A minibinder against a Sphingobacteriaceae outer membrane beta-barrel protein

An arginine on a target loop stood out at this site, a positive charge beside a broad spread of aromatic and aliphatic side chains. The target was an outer membrane protein beta-barrel domain-containing protein from Sphingobacteriaceae, and the binder had 65 residues. None of these binders was made or assayed; every structure and every effect on binding was computed.

Target sequence: MKKILLTLALFSGAFSVYAQTNEVESIDEDILKPNKRSFSTELNVNPFNGDLKLNNAINQIKVRYFAQENLALRLGVTANATGDLVDYNNPYGTNSSFYKNERSSTTLGLNFGIEKHFKGTRRLSPYIGADLSLVNKSTKQTITNNGTTITRKGAWVSYYYPDNGSAQQQMTETGYTRYGLNLLAGFDFYIARHFYFGYEFNFGFNKTKNQQLEETQTGTGATNPQFKPETNSSYYSFGSNLQNGIRLGFIF

Starting binder: QHHDDIEVLAAAVGRDDDGTIIIQLVVLSDDDADDEEFDEDIDEGEQILEAVLGRPVKFEVIRLN

In silico complex, binder last:
Amino acid sequence: MKKILLTLALFSGAFSVYAQTNEVESIDEDILKPNKRSFSTELNVNPFNGDLKLNNAINQIKVRYFAQENLALRLGVTANATGDLVDYNNPYGTNSSFYKNERSSTTLGLNFGIEKHFKGTRRLSPYIGADLSLVNKSTKQTITNNGTTITRKGAWVSYYYPDNGSAQQQMTETGYTRYGLNLLAGFDFYIARHFYFGYEFNFGFNKTKNQQLEETQTGTGATNPQFKPETNSSYYSFGSNLQNGIRLGFIF
Amino acid sequence: QHHDDIEVLAAAVGRDDDGTIIIQLVVLSDDDADDEEFDEDIDEGEQILEAVLGRPVKFEVIRLN
């Protein structure tokens, strides 16, 4: 039987044991659950995302501070970066040529909010909450063709050549800024001391503002691009947002 | 009064060829820890996650002394 595993190092080390021995005298129900002033750190992991690599399997890293046993402040971070490079270089012969197409996309997100926990059971701690989110996606494309360089921000552009027509321009990886308010519900299950797993459902309202495509050309044969495509748009949406995955976390 | 003496040091998440979700736990426990209670908690955890995810879930526990 073959398995694909992503190892997640969750420290419970000597520091955690030292701090918790001073709190063992608490109420029985609170032995497994966080006490006032506890912190948690957790990862949200999608176990079915491709080959389970660190750059694609982790949906979010989150830290929580329990201001009360039933009230926590939360801070989540998401980050993703992708890129590719296509490169051709023929320095020999009468028709030497050089072509390079570099593309990159970076997405960064922050979530900040609160959650309220209900009594549940000894090990199960259901909660509801709300958070605010800010997401920024930036894109860049640089094409170098011999002595001419084209730089694009706000989207990647591909060209499509129909049989009997001019080249068609197609934008693919559009940048944006997104603001959101998320309502959430979930649970912690404290399967062992200082360790929990869980699941969280999110419903969000957000406004997305797409970035405007900007293109510049430099070098030999460069033209002065005066075209500014009409990509600067915004829209609202409401619905379920990502974060579908297993939460695994540690209490300090 | 009994307390859990089992501490999780590390975890891994993945799947097998059948699509079962695997959660591997590396734990540190005393020799006289209540293994039956922990096994019951593991079973409860597997059932809860299977119900929520709609997929079989299996915990694999690795003990260190």

That arginine, target R123, formed salt bridges with binder D4, E37 and D41. The binder's first strand paired with the target's N-terminal strand, while its helix lay across target F187, F189, I191, F197 and Y199. Each round was compared with the parent sequence, the best design up to that point.

The first round made I48F+V52A in the helix, where I48 had rested on target F187 and F189, and V52 on F187 and Y199. Following these changes, the binder was predicted to bind less tightly. Both positions kept their partners, and the new phenylalanine also reached target L124, so a simple loss of contacts did not explain it. The changes were dropped.

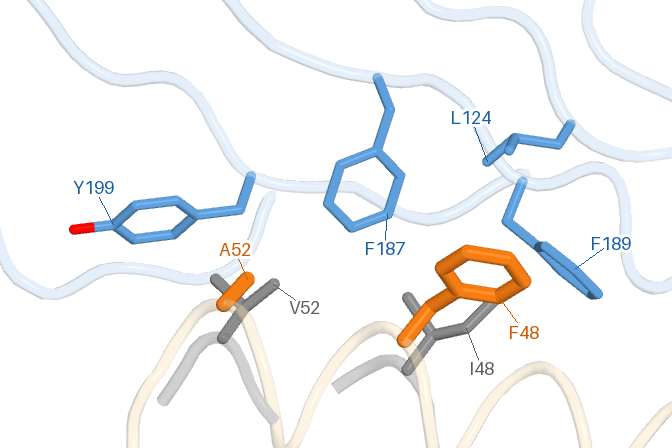
I48F+V52A near target L124, F187, F189 and Y199, with old side chains gray, new ones orange and target residues blue. These views use one predicted model apiece and draw its polar contacts as dashes; the discussion ignores those that don't recur across predictions.

Next came D41E+L49D, also in the helix. D41 had formed a salt bridge with target R123, and L49 had leaned on target F197. The pair greatly weakened predicted binding and was discarded. The variant could not be placed reliably on the target. Burying a carboxylate against an aromatic ring is costly, which made L49D the likelier culprit, though it was not tested alone.

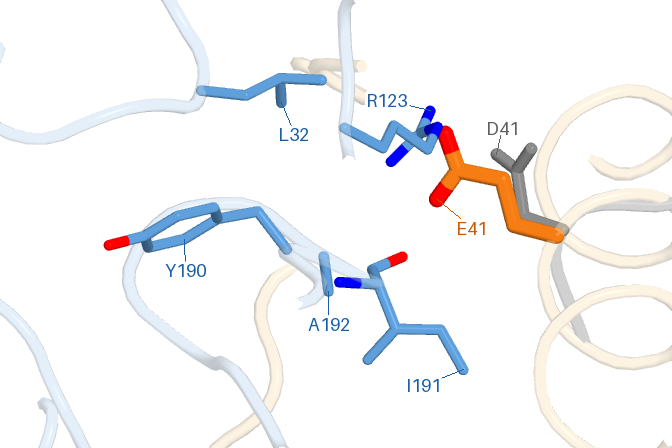
D41E, with the variant laid onto the earlier design's pose, near target R123, Y190, I191 and A192.

A10S+A12V altered the first strand, where A10 had grazed target L8 and L10 and A12 had sat against target T7. The modeled complex suggested that these changes loosened binding, so the parent sequence stayed. S10 only brushed target L10, V12 met target A9, and binder A11 lost its backbone hydrogen bond to target L8. The strand pairing seemed to have been disturbed.

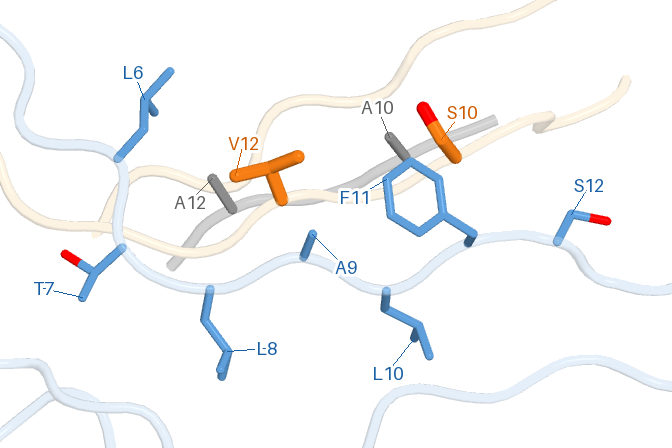
A10S+A12V beside the target stretch from L6 to S12.

The same strand then received A10F+R15V. A10 had only light contacts, but R15 had paired with the backbone of target I4 and hydrogen-bonded to the backbone of target P47 and G50. By prediction, this combination probably impaired binding, and it was not kept. F10 found little to hold, while V15 touched target L52 and made none of the arginine's bonds. Binder V13 also came unpaired from target L6. Valine cannot donate side-chain hydrogen bonds, a plausible part of the cost.

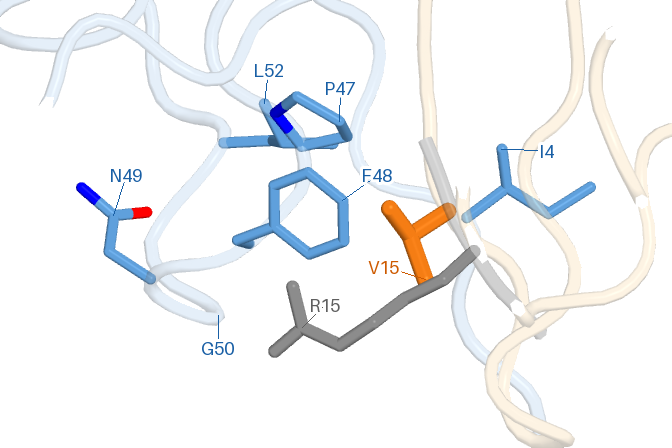
R15V among target I4, P47, F48, G50 and L52.

In H3D+L53T, the loop residue H3 had had no stable partner, and the helix residue L53 had lain on target Y199 and I246. Due to these changes, the modeled interaction was reinforced, and the variant became the parent sequence. D3 formed salt bridges with target R122 and R123, T53 kept the leucine's partners, and binder I21 reached target I246. An acid beside the arginines was an attractive explanation, but the smaller threonine may have contributed too.

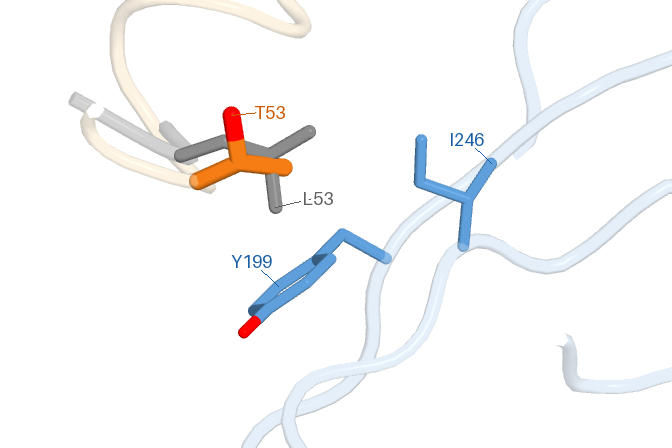
L53T against target Y199 and I246.

D17Q+T53V+R55V followed. D17 had hydrogen-bonded to the backbone of target K2, T53 had touched target Y199 and I246, and R55 had lain against target F48. Once these were introduced, the design became a far weaker binder in the prediction and was set aside. No dependable arrangement of the complex emerged, leaving no contacts from which to apportion blame.

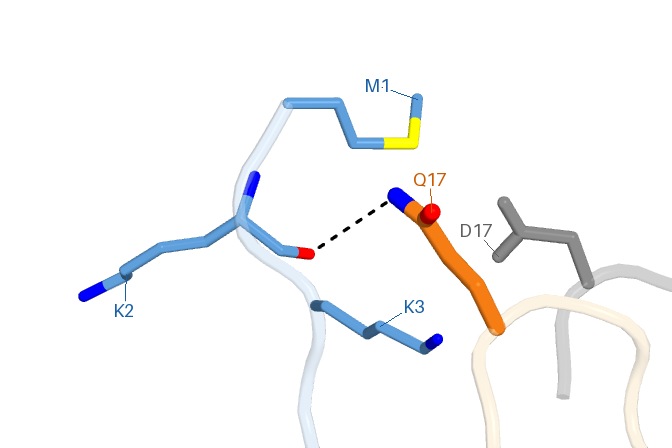
D17Q near target M1, K2 and K3.

E60K reversed a charge on the third strand, where E60 had formed a salt bridge with target K3. Following this change, the binder was expected to bind much less tightly, and the glutamate was retained. K60 sat close to target K3, so attraction had presumably turned into repulsion. Farther away, binder E37 gained a bridge to target R123, but D3 lost its bridge to target R122 and I6 its backbone bond to target R193.

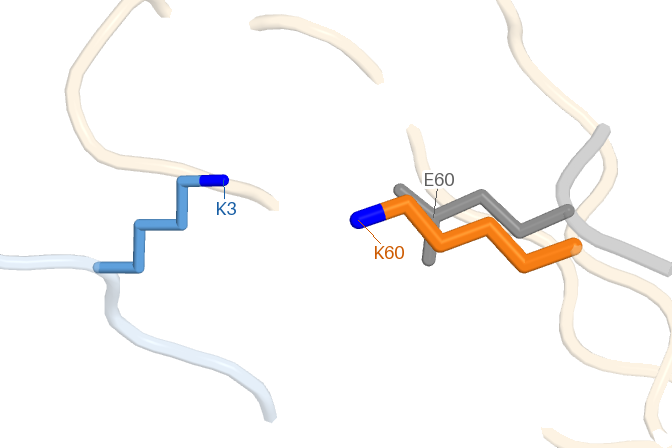
E60K next to target K3.

V13I+R15H+D17W ran along the paired strand and into the next loop. V13, R15 and D17 had made backbone hydrogen bonds with target L6, I4 and K2, respectively, and V13 had also nestled against target V45 and P47. The set sharply weakened computed binding and was rejected. I13 added contacts with target I246 and L248, H15 touched target L52, and W17 merely skimmed target K2, but those backbone bonds were all gone. Extra hydrophobic contact apparently could not replace strand pairing.

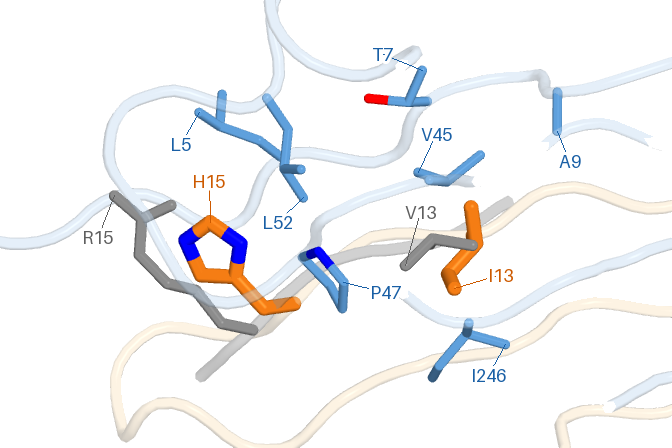
V13I+R15H near target L5, T7, V45, P47, L52 and I246.

A12L+E44K+F59R was spread over the fold. A12 had lightly touched target L5 through L8, E44 had rested on target F189, and F59 on target I191 and F197. The model suggested looser binding than for the parent sequence, which stayed in place. L12 met target L8, K44 scarcely reached F189, and R59 found no lasting partner. Trading an aromatic ring for a charge on that hydrophobic surface was a likely cost, although the changes were not separated.

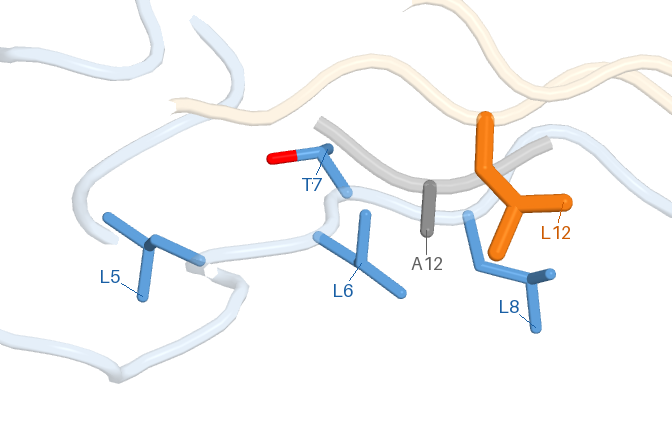
A12L alongside target L5, L6, T7 and L8.

I22D changed a second-strand residue that had packed against target L5. In the calculation it probably impaired binding, so the isoleucine stayed. D22 made no persistent contact with the target, consistent with a short, charged side chain being a poor partner for leucine.

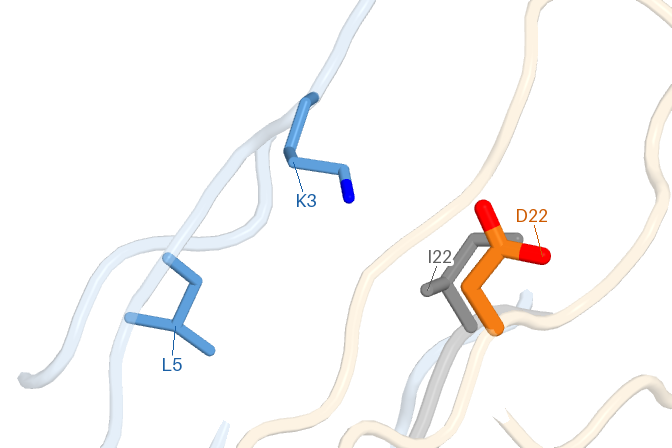
I22D near target K3 and L5.

D41N removed the charge from the helix residue that had lain against target R123 and formed a salt bridge with it. Due to this change, the predicted interaction was strengthened, and it was carried forward. N41 still lay against R123 and now hydrogen-bonded to it. Binder E37 gained a bridge to that arginine as D3 lost its own, and R15 settled against target P47 and L52. With other acids nearby, a neutral amide may have eased the crowding of negative charge.

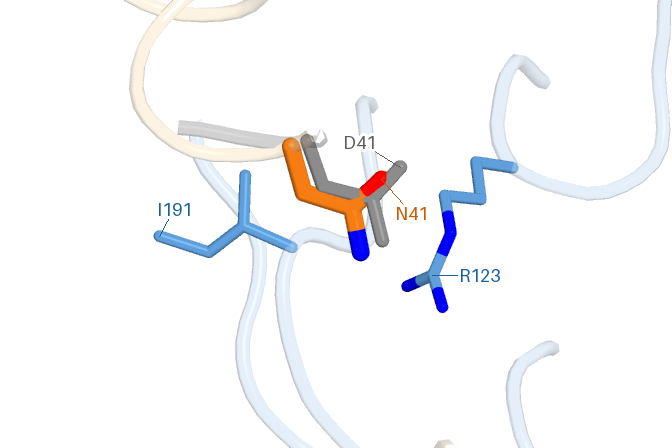
D41N beside target R123 and I191.

I48F was then tried alone, with I48 by now touching target F187, F189 and F197. Once it was introduced, the design became a much weaker binder in the model, and it was not kept. The ring reached target L124 and held F189 but left F187 and F197, while binder R15 lost its contacts with target P47's ring, G50 and L52. As in the first round, phenylalanine extended toward L124, suggesting that it fitted among the aromatics less well than isoleucine.

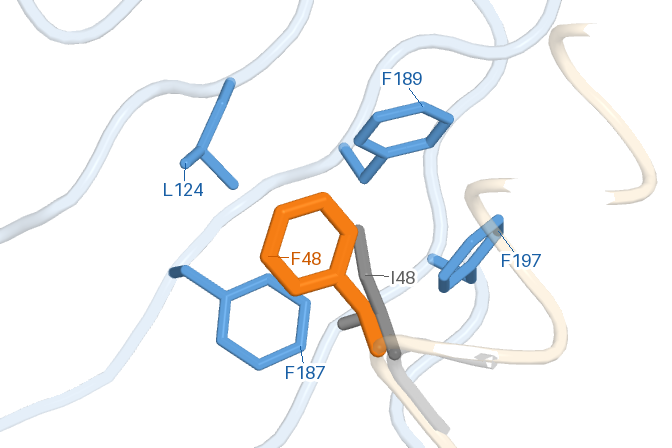
I48F among target L124, F187, F189 and F197.

The next round combined V13A+R15M+I48F. V13 had paired with target L6 and touched target V45 and P47, R15 had bonded to the backbone of target P47 and G50, and I48 had sat among the target's phenylalanines. Following these changes, the binder was predicted to bind far less tightly, and all were dropped. A13 lost its pairing and made only glancing contacts, M15 touched target P47 without hydrogen bonds, and the phenylalanine again reached target L124. Since I48F alone had been very costly, the share of the other changes was unclear.

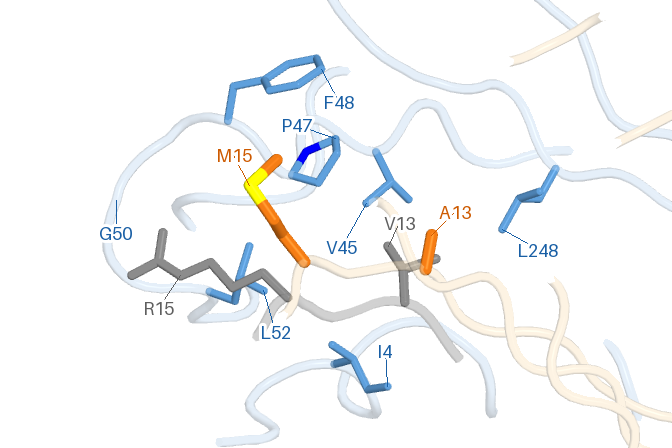
V13A+R15M near target I4, V45, P47, F48, G50 and L248.

L9V+A11L+Q24E altered the first two strands. L9 had brushed target L10, F11, S12 and F250, A11 had touched target F195, and Q24 had grazed target L5. Together they strengthened predicted binding and gave the new parent sequence. V9 made a backbone hydrogen bond with target F11, and L11 paired with target L8 and A9 while packing against L8 and L248. E24 remained peripheral, and binder I23 reached target I246. Longer, better-packed strand pairing was the likely gain, though no single change could be credited.

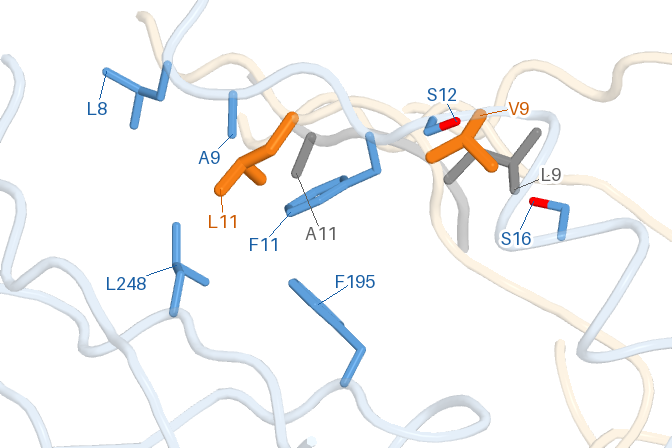
L9V+A11L near target L8, A9, F11, F195 and L248.

A12S+L49A replaced a strand alanine that had skimmed target L6, T7 and L8, and a helix leucine that had contacted target F197 and I246. The modeled complex suggested much looser binding, and the parent sequence stood. S12 lay against target T7, A49 kept F197 but lost I246, and binder L11 lost its backbone bond to target A9. Alanine may have left the hydrophobic interface underfilled, while the serine could have unsettled the strand.

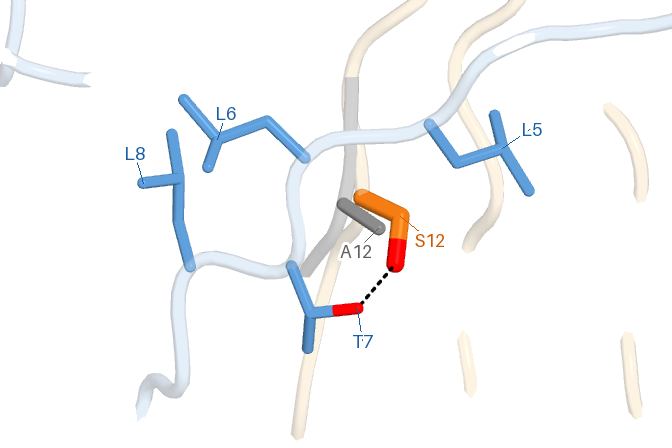
A12S beside target L5, L6, T7 and L8.

A12S+R15M paired that same lightly engaged alanine with the arginine, which had bonded to target I4, P47 and G50 and lain against target F48. The prediction was that this probably impaired binding severely, so it was discarded. S12 again touched target T7, and M15 kept only its backbone pairing with target I4. Binder L11 and D17 lost backbone bonds to target A9 and K2. Methionine could not reproduce the arginine's polar hold on the loop, but the serine may have shared the blame.

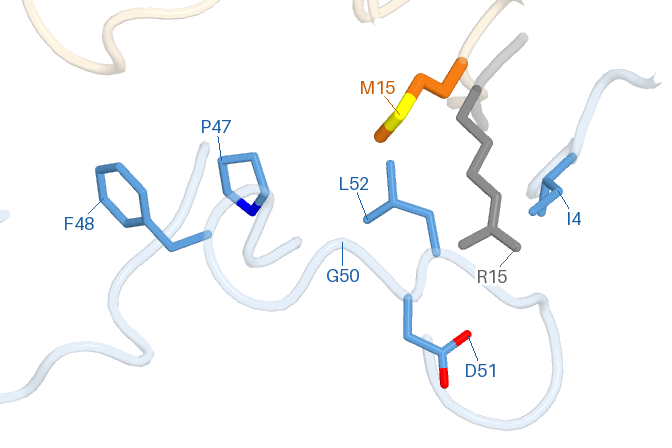
R15M near target I4, P47, F48, G50, D51 and L52.

The best design overall carried H3D+L9V+A11L+Q24E+D41N+L53T. It was predicted to bind far better than the starting binder, with a confidently modeled interface.

Final binder: QHDDDIEVVALAVGRDDDGTIIIELVVLSDDDADDEEFDENIDEGEQILEAVTGRPVKFEVIRLN

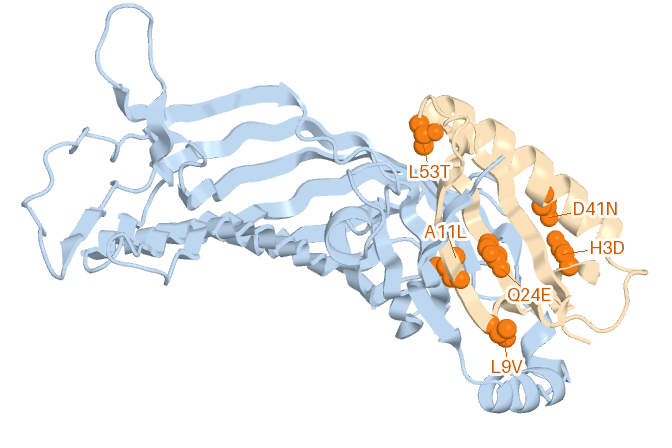
The whole final complex, with the target pale blue, the binder pale orange and side chains that differ from the start as orange spheres.

The predictions favored a binder that paired along the target's N-terminal strand through V9, L11, V13, R15 and D17, with arginine at 15 also holding the backbone of target P47 and G50. Every variant that replaced A12, V13, R15 or D17 fared worse, although none of those changes was made alone. Against the target's hydrophobic surface, the models favored aliphatic I22, I48 and L49 and aromatic F59, with a smaller threonine accepted at 53. Around target R122 and R123 they favored acids at binder positions 3, 4 and 37 but a neutral amide at 41, and opposite target K3 they favored E60. The clearest things to avoid were lysine at 60, phenylalanine at 48 and aspartate at 22, and, less directly, charges at 49 or 59 and changes that broke the strand pairing.